# A minibinder against bacterial quercetin 2,3-dioxygenase

Target, quercetin 2,3-dioxygenase: MKSVVVQRAHERAHLNYGWLTSRHSFPFAGNFDHAAYAHGLLLVNNDDIVEAGSGFDTHQHLDTEIVTWVLSGSLVHQDSAGHTGEIHRGLAQRMSAGTGILHSERNDTRRADGTRHTEPVHVVQMWIPPDESGITPSYQELDVNTELDAGGLITLASGMPAHRDHSAITLHNKFAALHVARLDIGQTITLPDAPYVHAYIPQGSVTVEGVDTLSTGDSLRLKETGGHRVTAAEPAEVLIWEMHAGLRPHLVR

Starting minibinder, 63 residues: MDEKRKLTEEEWEKLRKLTKEELAKVIDVLEKSPLGKGEKAGIYPESPENEKLIREALKEIKK

The two are predicted to dock like this:
Amino acid sequence: MKSVVVQRAHERAHLNYGWLTSRHSFPFAGNFDHAAYAHGLLLVNNDDIVEAGSGFDTHQHLDTEIVTWVLSGSLVHQDSAGHTGEIHRGLAQRMSAGTGILHSERNDTRRADGTRHTEPVHVVQMWIPPDESGITPSYQELDVNTELDAGGLITLASGMPAHRDHSAITLHNKFAALHVARLDIGQTITLPDAPYVHAYIPQGSVTVEGVDTLSTGDSLRLKETGGHRVTAAEPAEVLIWEMHAGLRPHLVR
Amino acid sequence: MDEKRKLTEEEWEKLRKLTKEELAKVIDVLEKSPLGKGEKAGIYPESPENEKLIREALKEIKK
């Protein structure tokens, strides 16, 4: 059954701890069954501002593919599987929790002279399940700024066989891909046509043909439809999940 | 005081050397704590409770 739903920025849940301003496109930070509220395979789409000198303390994940995308500033990842990385603007990044991983994500880097930087980080973090539980934890990153600056829609992360030769990094779900575009005014991309599509505007404004104008913090949830033209009304970034499977809502607690 | 600090590089190295079964024990301790699942633990400010629990679990595995 065809569905087109716009979620406006103000409809998102909001959490503010001073050091963290977080906006949640799906239920989060509570006793929620993520599968009951997912769009396709997308469980979490959190848009965070993390102040300098702060960050997420060490914590655990299991059986989740986690993609972290930075719009400005940087966030330092460290984990129990031996990976460290500074996630900056235009860095494709994925952590697969698999059998279990501990990690921290901090915006508290010190300069060589021991002083702290003062810049906040603007970051979007997205979760999907792997297509097989209990995989070995892993991490991948790749800088794609050159590709993004060249324009068009970039396949950032994908588990789909069709994307093996051109996705920047891999997801452990063969039904899912994340695409990104940096658009100047008037530039156009075309949304994928898939059973489930999720488009999110972390920055800027776009017009979606036949739907509406989406501004910062707005998202579009498509079911059984796609292929819409998206044209930047202001300089914008667009994050697009292409999903060829979904999850059934979990009816039992 | 050290209990409030981030995990040291030495502590991270200990975590990285754990077997899958040993790491699962550490994660189980965190899952059973008052903060529970990782999303809650990562969001609540001013709570180094996870680092304290991790340090305690590492001592127990040594035995």
């Amino acid at each position: 059954m065809k569905s087109v739903v716009v979620q406006r920025a103000h409809e998102r849940a909001h959490l503010n701890y001073g050091w963290l301003t977080s906006r949640h496109s799906f239920p989060f930070a509570g006793n929620f069954d993520h599968a009951a509220y997912a769009h396709g395979l997308l469980l979490v789409n959190n848009d965070d501002i993390v102040e300098a000198g702060s960050g997420f303390d060490t914590h655990q994940h299991l059986d989740t593919e986690i993609v972290t995308w930075v719009l400005s500033g940087s966030l330092v990842h460290q984990d129990s599987a031996g990976h460290t990385g500074e996630i900056h603007r235009g860095l494709a990044q994925r952590m697969s929790a698999g059998t279990g991983i501990l990690h921290s994500e901090r915006n508290d880097t010190r300069r060589a002279d021991g002083t702290r930087h003062t810049e906040p980080v603007h970051v979007v973090q997205m979760w999907i399940p792997p297509d097989e539980s209990g995989i070995t934890p892993s991490y991948q990153e790749l800088d794609v700024n050159t590709e993004l600056d060249a324009g068009g829609l970039i396949t950032l992360a994908s588990g789909m066989p069709a994307h093996r030769d051109h996705s920047a990094i891999t997801l452990h779900n063969k039904f899912a891909a994340l695409h990104v575009a940096r658009l100047d005014i008037g530039q156009t991309i075309t949304l994928p046509d898939a059973p489930y599509v999720h488009a999110y505007i972390p920055q800027g404004s776009v017009t979606v043909e036949g739907v509406d104008t989406l501004s910062t913090g707005d998202s579009l949830r498509l079911k059984e439809t796609g292929g819409h033209r998206v044209t930047a009304a202001e300089p914008a970034e667009v994050l697009i999940w292409e999903m060829h499977a979904g999850l059934r809502p979990h009816l039992v607690r | 005081m050290d209990e409030k600090r981030k995990l040291t590089e030495e502590e991270w190295e200990k975590l990285r050397k754990l077997t899958k079964e040993e790491l699962a024990k550490v994660i189980d301790v965190l899952e059973k704590s008052p903060l529970g699942k990782g999303e809650k633990a990562g969001i609540y400010p001013e709570s180094p409770e996870n680092e304290k629990l991790i340090r305690e679990a590492l001592k127990e595995i040594k035995k």

The site spanned several strands and loops of the target. The binder's first helix lay against target Gln78, Ser80 and Leu102, and its second against target Gln60 and Thr99 to Leu102. The third helix and the following loop reached the target's aromatic Tyr17, Trp19 and Phe28, while the fourth helix met target Thr58.

All structures and outcomes described here are computed predictions, untested by experiment. Each variant was made from, and compared with, the best design so far, called the working design.

## p.Arg16Met, p.Lys37Ala and p.Pro45Tyr

Binder Arg16, in helix 1, hydrogen-bonded to target Gln78 and the Asp79 backbone. Binder Lys37 grazed target Gln60, and loop residue Pro45 rested against target Tyr17 and Trp19.

The variant was predicted to be deleterious. Met16 stayed against target Ser80 and Gly82 without the hydrogen bonds, Ala37 made no lasting contact, and Tyr45 only brushed target Trp19. Both polar and packing losses may have mattered.

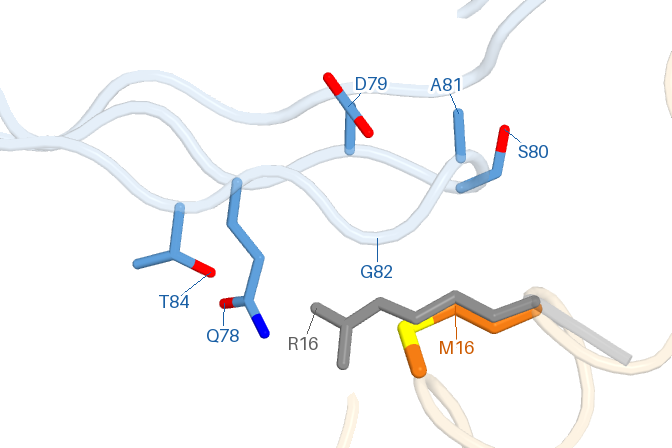
The p.Arg16Met mutation, old side chain gray and new orange, with target residues including Gln78, Asp79 and Ser80 in blue. The close-ups each come from a single predicted structure, whose polar contacts are dashed; the text goes by what most predictions agree on, which may be fewer bonds.

## p.Leu30Gln, p.Gly38Lys and p.Tyr44Leu

In the binder, Leu30 of helix 2 lay against target Gln60, Gly38 of helix 3 skimmed target His59 and Gln60, and loop residue Tyr44 met target Tyr17.

These mutations were predicted to be strongly deleterious. Gln30 gained a hydrogen bond to target Gln60, but Lys38 found no partner and Leu44 only grazed target Trp19 and Phe56. Binder Gly36 and Glu39 lost hydrogen bonds, suggesting that helix 3 sat less well.

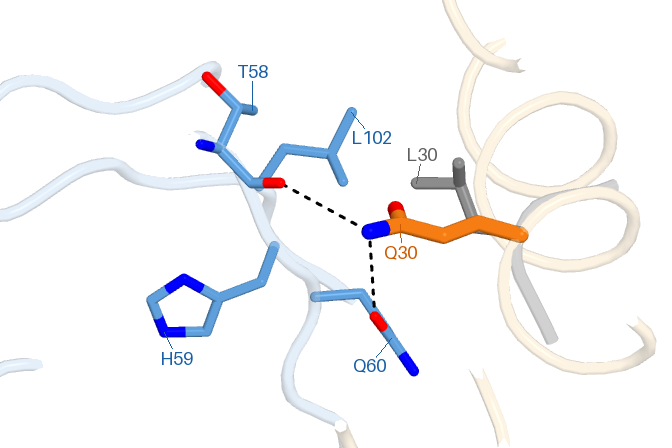
The p.Leu30Gln mutation beside target Gln60 and Leu102.

## p.Gly38Leu, p.Glu39Gln, p.Tyr44Phe and p.Glu46Gln

Binder Gly38 and Tyr44 changed again, along with Glu39, which touched target Phe28 and Ala29 and hydrogen-bonded to target His34, and Glu46, which had no regular partner.

The combination was predicted to be beneficial and became the working design. Phe44 settled against target Phe28, Phe56 and His59, and Gln46 met target Trp19 and hydrogen-bonded to the target Gly55 backbone. Leu38 and Gln39 made little or no contact. Better aromatic packing was a plausible cause, although no mutation was tested alone.

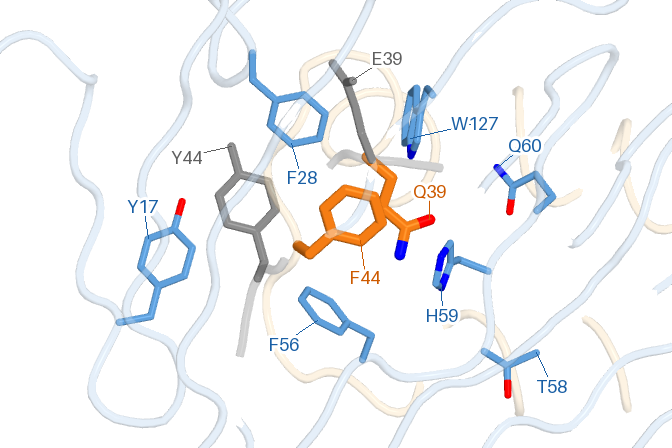
The p.Glu39Gln and p.Tyr44Phe mutations with target Tyr17, Phe28, Phe56 and His59.

## p.Ile27Met, p.Leu53Lys and p.Ala57Leu

Binder Ile27, in helix 2, contacted target Gln60, Leu62 and Gly100 to Leu102. Binder Leu53 and Ala57, in helix 4, lay outside the interface.

This variant was predicted to be beneficial, and its mutations were carried forward. Met27 kept those partners except Leu62, and its backbone hydrogen-bonded to target Gln60. Binder Arg16 and Gln39 gained bonds to the target backbone. Flexible, unbranched methionine may have let the helix settle, though Lys53 and Leu57, still without contacts, could have acted through the fold.

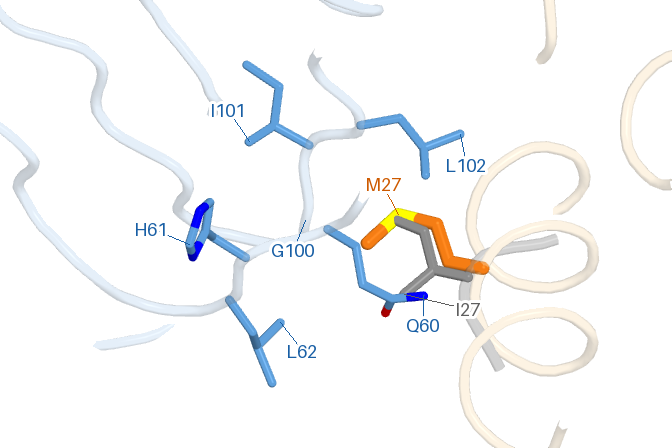
The p.Ile27Met mutation among target Gln60, Ile101 and Leu102.

## p.Arg5Gln, p.Leu7Tyr, p.Gln39Ile and p.Gln46Met

In the binder's N-terminal loop, Arg5 formed a salt bridge with target Asp57, and Leu7 brushed target Thr58 and Gln78. Binder Gln39 bonded to the target Thr58 backbone, and Gln46 lay on target Trp19.

The set was predicted to be strongly deleterious, leaving no reliable binding pose. Removing polar anchors from separate regions may have been responsible.

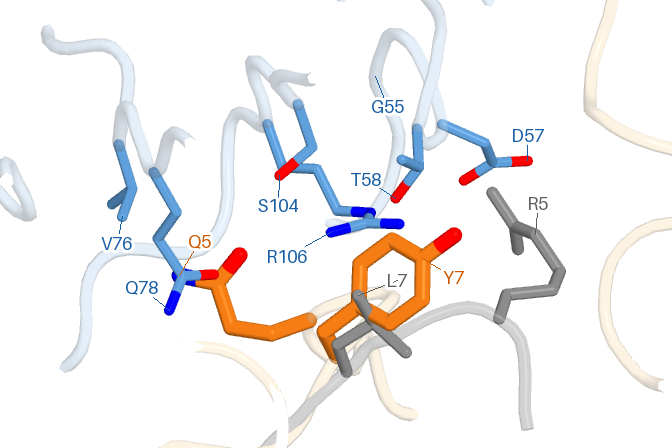
The p.Arg5Gln and p.Leu7Tyr mutations, overlaid on the working design's pose, near target Asp57, Thr58 and Arg106.

## p.Arg5Gln, p.Leu7Asp, p.Leu30Phe and p.Gln39Leu

Binder Arg5, Leu7 and Gln39, gathered around target Asp57 and Thr58, were replaced together with Leu30, which now touched target Leu102.

Again the result was predicted to be strongly deleterious. The binder could not be placed with confidence; the same two polar side chains were missing, hinting at a shared cause.

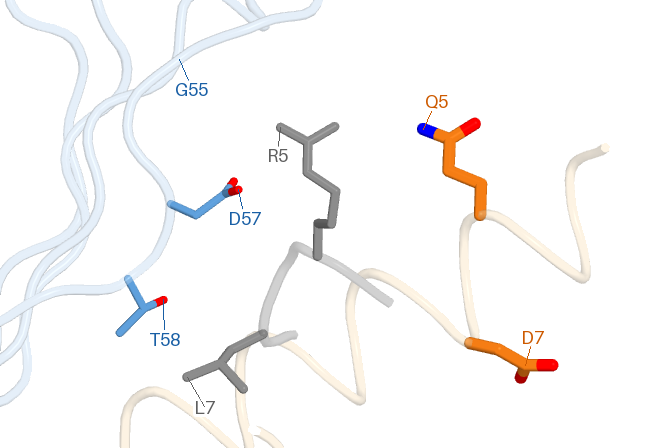
The p.Arg5Gln and p.Leu7Asp mutations, overlaid on the working design's pose, near target Asp57 and Thr58.

## p.Arg5Gln, p.Leu7Met, p.Glu9Leu and p.Arg16Phe

Besides binder Arg5 and Leu7, two helix 1 residues changed. Glu9 hydrogen-bonded to target Gln78 and Thr84, and Arg16 to target Thr84 and the backbone of Asp79 and His83.

The effect was predicted to be deleterious. Gln5 left the interface, Met7 and Leu9 made only glancing contact, and Phe16 lay on target Ala81 and Gly82. Nonpolar side chains apparently could not make up for the lost hydrogen bonds.

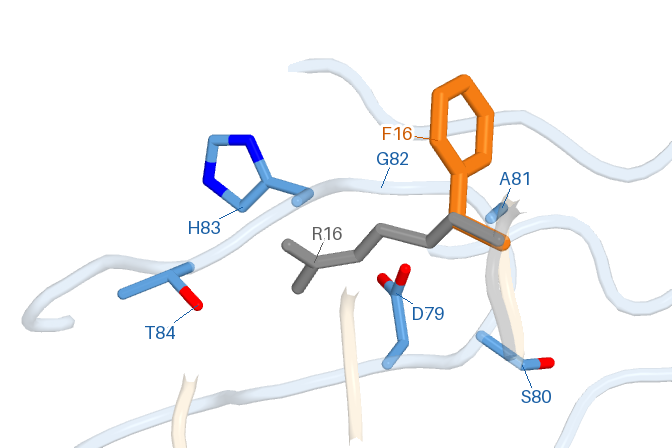
The p.Arg16Phe mutation against target Asp79 to Thr84.

## p.Trp12Tyr, p.Leu30Gln and p.Glu51Ile

Binder Trp12, in helix 1, hydrogen-bonded to target Gln78 and covered target Asp79, Ser80, Leu102 and His103. Binder Leu30 touched target Leu102, while Glu51, in helix 4, hydrogen-bonded to target Thr58 and paired with target Arg106.

Predicted to be strongly deleterious, the variant had no dependable pose. A smaller ring and the missing carboxylate were both possible causes.

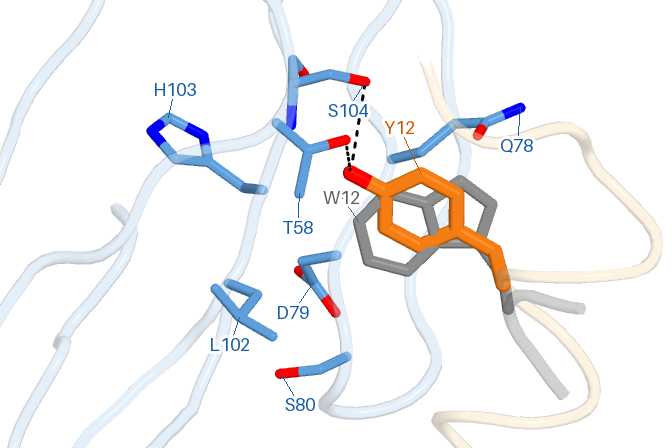
The p.Trp12Tyr mutation with target Gln78, Ser80, Leu102 and His103.

## p.Lys6Gln, p.Trp12Ile, p.Arg16Lys and p.Phe44Gln

Binder Lys6 formed a salt bridge with target Asp108, Trp12 and Arg16 flanked target Ser80, and Phe44 met target Phe28, Phe56 and His59.

Their replacement was predicted to be strongly deleterious. Gln6 traded the salt bridge for a hydrogen bond to target Ser104, and Ile12 touched only target Gln78. Lys16 bonded backbone to backbone with target Ser80, and Gln44 shifted toward target Tyr17 and Trp19. Losing tryptophan's broad surface probably contributed.

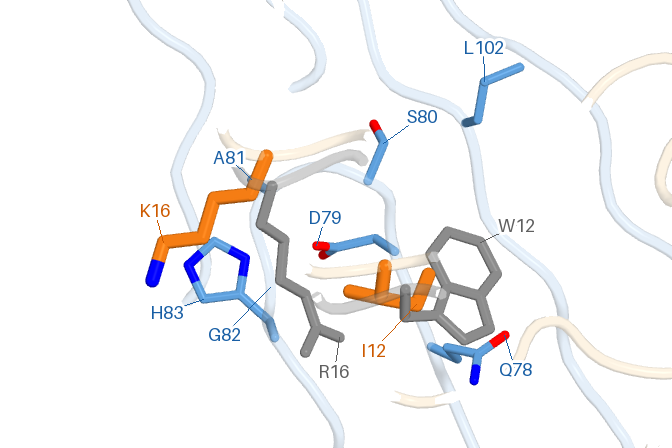
The p.Trp12Ile and p.Arg16Lys mutations with target Gln78 to His83 and Leu102.

## p.Lys20Pro, p.Met27Ile, p.Phe44Tyr and p.Gln46Pro

Binder Lys20 touched target Thr99, Met27 bonded to target Gln60, and Phe44 and Gln46 occupied the target's aromatic patch.

This combination was predicted to be deleterious. Pro20 lost contact, Ile27 regained target Leu62 but lacked the backbone bond, and Tyr44 merely grazed target Tyr17. Pro46 lay against target Phe56, Asp57 and His59, while binder Arg5 lost its salt bridge, suggesting an unfavorable rearrangement of the loops.

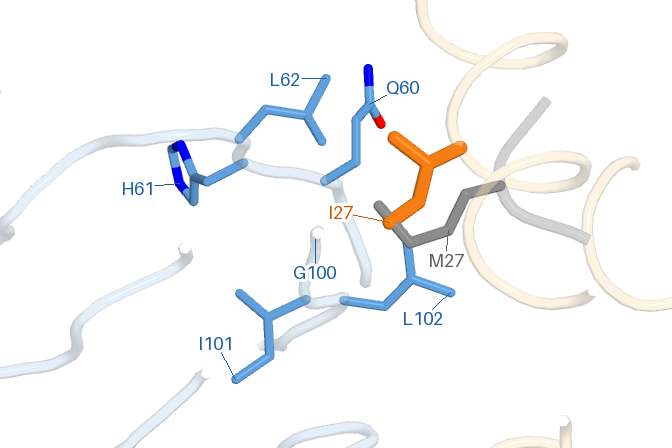
The p.Met27Ile mutation near target Gln60, Leu62 and Leu102.

## p.Leu35Val, p.Phe44Tyr, p.Gln46Glu and p.Glu51Gln

Binder Leu35 had no lasting contact, Phe44 and Gln46 lay on the aromatic patch, and Glu51 linked target Thr58 and Arg106.

These conservative mutations were predicted to be strongly deleterious. Val35 stayed clear, and this time Tyr44 kept phenylalanine's partners. Gln51 still bonded to target Thr58 but lost the salt bridge, and Glu46 only brushed target Trp19 and the acidic Asp57. Altered charge was therefore a likely factor.

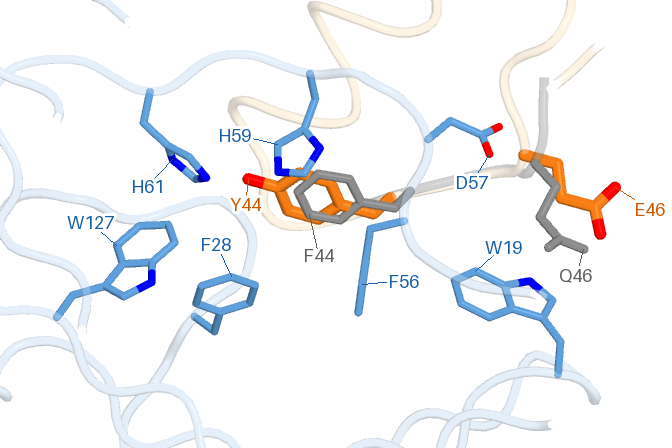
The p.Phe44Tyr and p.Gln46Glu mutations with target Trp19, Phe28, Phe56 and Asp57.

## p.Val26Thr, p.Met27Arg and p.Glu51Met

Binder Val26 skimmed target Leu102, Met27 lay along target Gly100 to Leu102, and Glu51 held target Thr58 and Arg106.

The variant was predicted to be strongly deleterious, and no trustworthy pose emerged. Plausibly, it added charge at a largely nonpolar contact while removing it from a polar one.

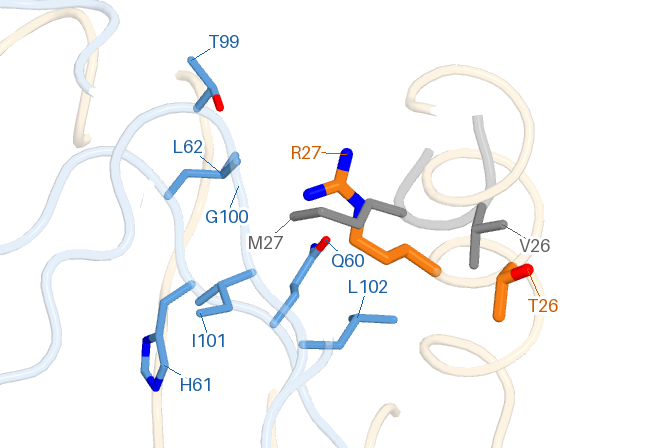
The p.Met27Arg and p.Val26Thr mutations beside target Gln60 and Thr99 to Leu102.

## p.Arg5Phe, p.Glu9Leu and p.Met27Thr

Binder Arg5 paired with target Asp57, Glu9 bonded to target Gln78 and Thr84, and the Met27 backbone bonded to target Gln60.

Changing all three was predicted to be strongly deleterious. Phe5 had no stable contact, Leu9 grazed target Gln78, and Thr27 kept the packing without the hydrogen bond. The polar losses seemed to outweigh new packing elsewhere.

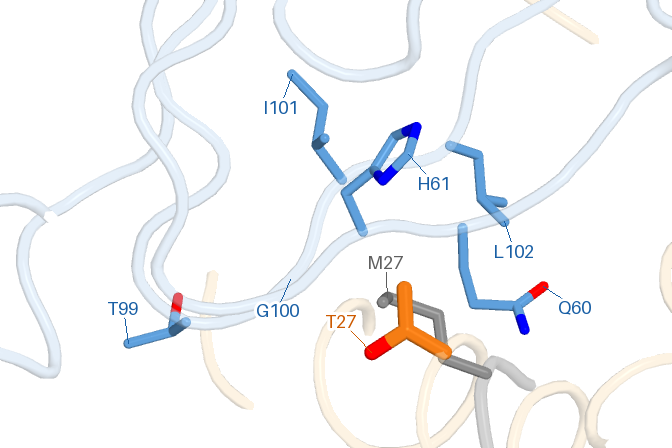
The p.Met27Thr mutation with target Gln60, Ile101 and Leu102.

## p.Val26Lys, p.Gln39Met and p.Phe44Val

Binder Val26 lightly touched target Leu102, Gln39 engaged target Thr58 and His59, and Phe44 sat among the target's rings.

The outcome was predicted to be strongly deleterious, with the binder's placement uncertain. Methionine lacks glutamine's hydrogen-bonding amide, and valine may have been too small for the aromatic patch.

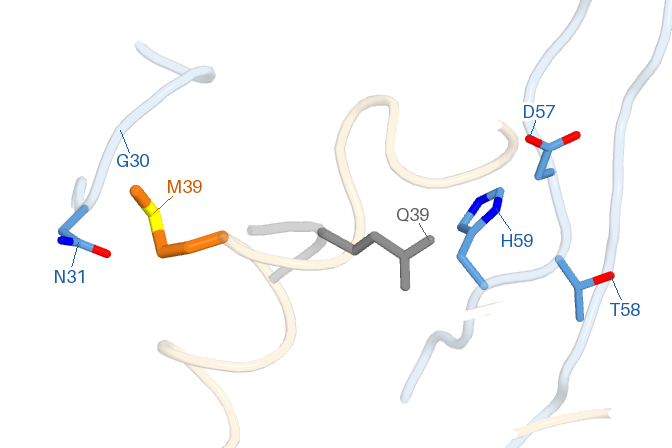
The p.Gln39Met mutation, overlaid on the working design's pose, near target Thr58 and His59.

## p.Leu15His, p.Lys20Thr and p.Glu51Leu

Binder Leu15, in helix 1, leaned on target Leu102, Lys20 on target Thr99, and Glu51 bridged target Thr58 and Arg106.

Together the mutations were predicted to be strongly deleterious. As in the other variants with a nonpolar residue at binder position 51, the pose was unresolved, implicating the lost glutamate without isolating it.

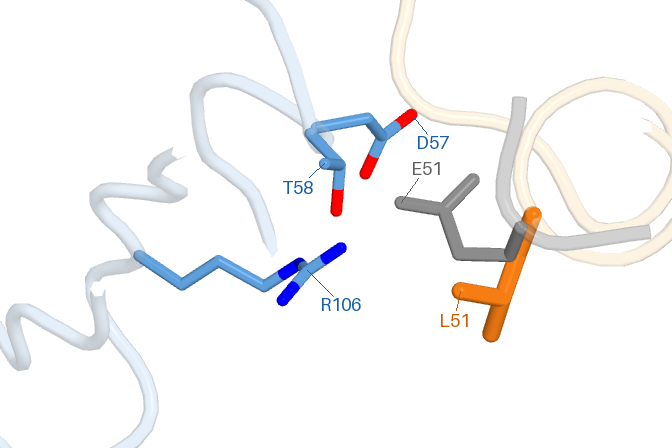
The p.Glu51Leu mutation, overlaid on the working design's pose, near target Asp57, Thr58 and Arg106.

## p.Leu23Tyr, p.Gly42Arg and p.Ile43Phe

Binder Leu23, in helix 2, touched target Ser80. Loop residues Gly42 and Ile43 made only faint contacts around target Ala29.

These larger side chains were predicted to be deleterious. Tyr23 hydrogen-bonded to target Ser80 and the backbone of Gly100 and Leu102, Arg42 reached target Phe28 and Trp127, and Phe43 met target Ala29 and Gly30. Although binder Lys20 and Ala41 lost packing, the contacts did not readily explain the result.

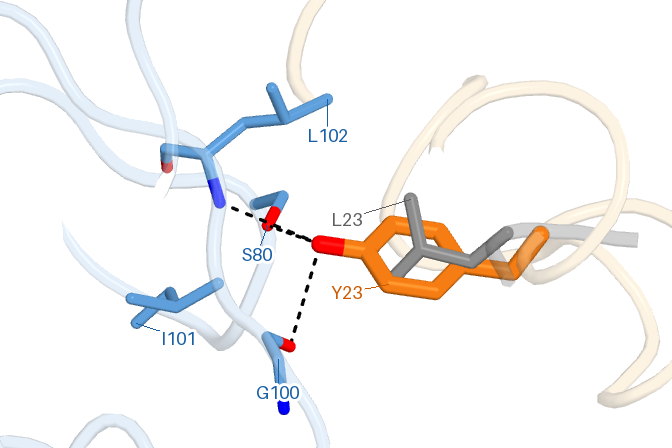
The p.Leu23Tyr mutation with target Ser80 and Gly100 to Leu102.

## p.Arg5Lys, p.Leu7Ile, p.Leu15Arg and p.Glu31Gly

Binder Arg5 paired with target Asp57, and Leu15 covered target Leu102. Binder Leu7 grazed target Thr58 and Gln78, as Glu31 did target Gln60.

The variant was predicted to be strongly deleterious and gave no convincing pose. A charge beside target Leu102, or a helix-loosening glycine, could have been the cause.

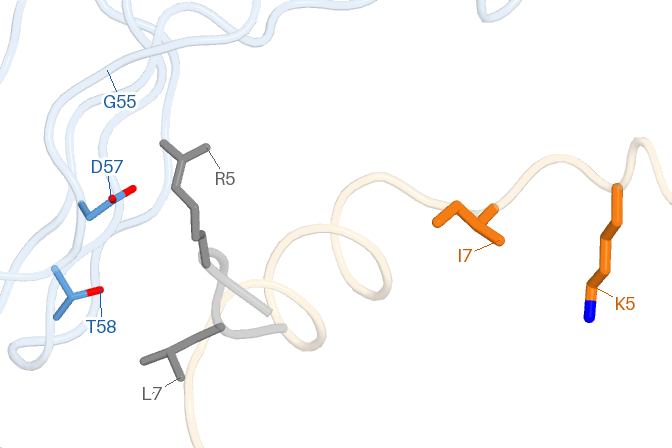
The p.Arg5Lys and p.Leu7Ile mutations, overlaid on the working design's pose, near target Gly55, Asp57 and Thr58.

## What the target asks of a binder

The best design combined p.Gly38Leu, p.Glu39Gln, p.Tyr44Phe and p.Glu46Gln with p.Ile27Met, p.Leu53Lys and p.Ala57Leu. It was predicted to be far better than the starting design, with a confidently modelled interface.

Final design: MDEKRKLTEEEWEKLRKLTKEELAKVMDVLEKSPLGKLQKAGIFPQSPENEKKIRELLKEIKK

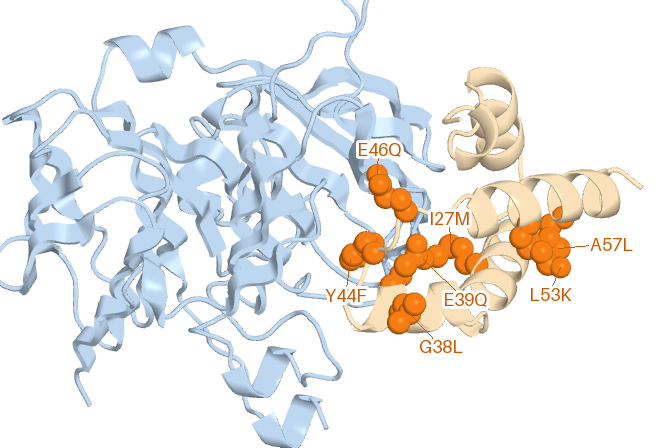
The final complex, with the target pale blue, the binder pale orange and side chains that differ from the start as orange spheres.

Because mutations always came in groups, preferences at single positions remain inferences. The predictions favor a broad tryptophan at binder position 12, nonpolar Leu15 and Met27 around target Leu102, and Phe44 against target Phe28, Phe56 and His59, with neutral Gln46 on target Trp19.

Around this packing, they favor matched polar partners: binder Arg5 with target Asp57, Glu51 with target Thr58 and Arg106, Gln39 with the target Thr58 backbone, and Glu9 and Arg16 along target Gln78 to Thr84. They disfavor making those polar positions hydrophobic, shrinking the aromatic anchors, or placing positive charge beside target Leu102.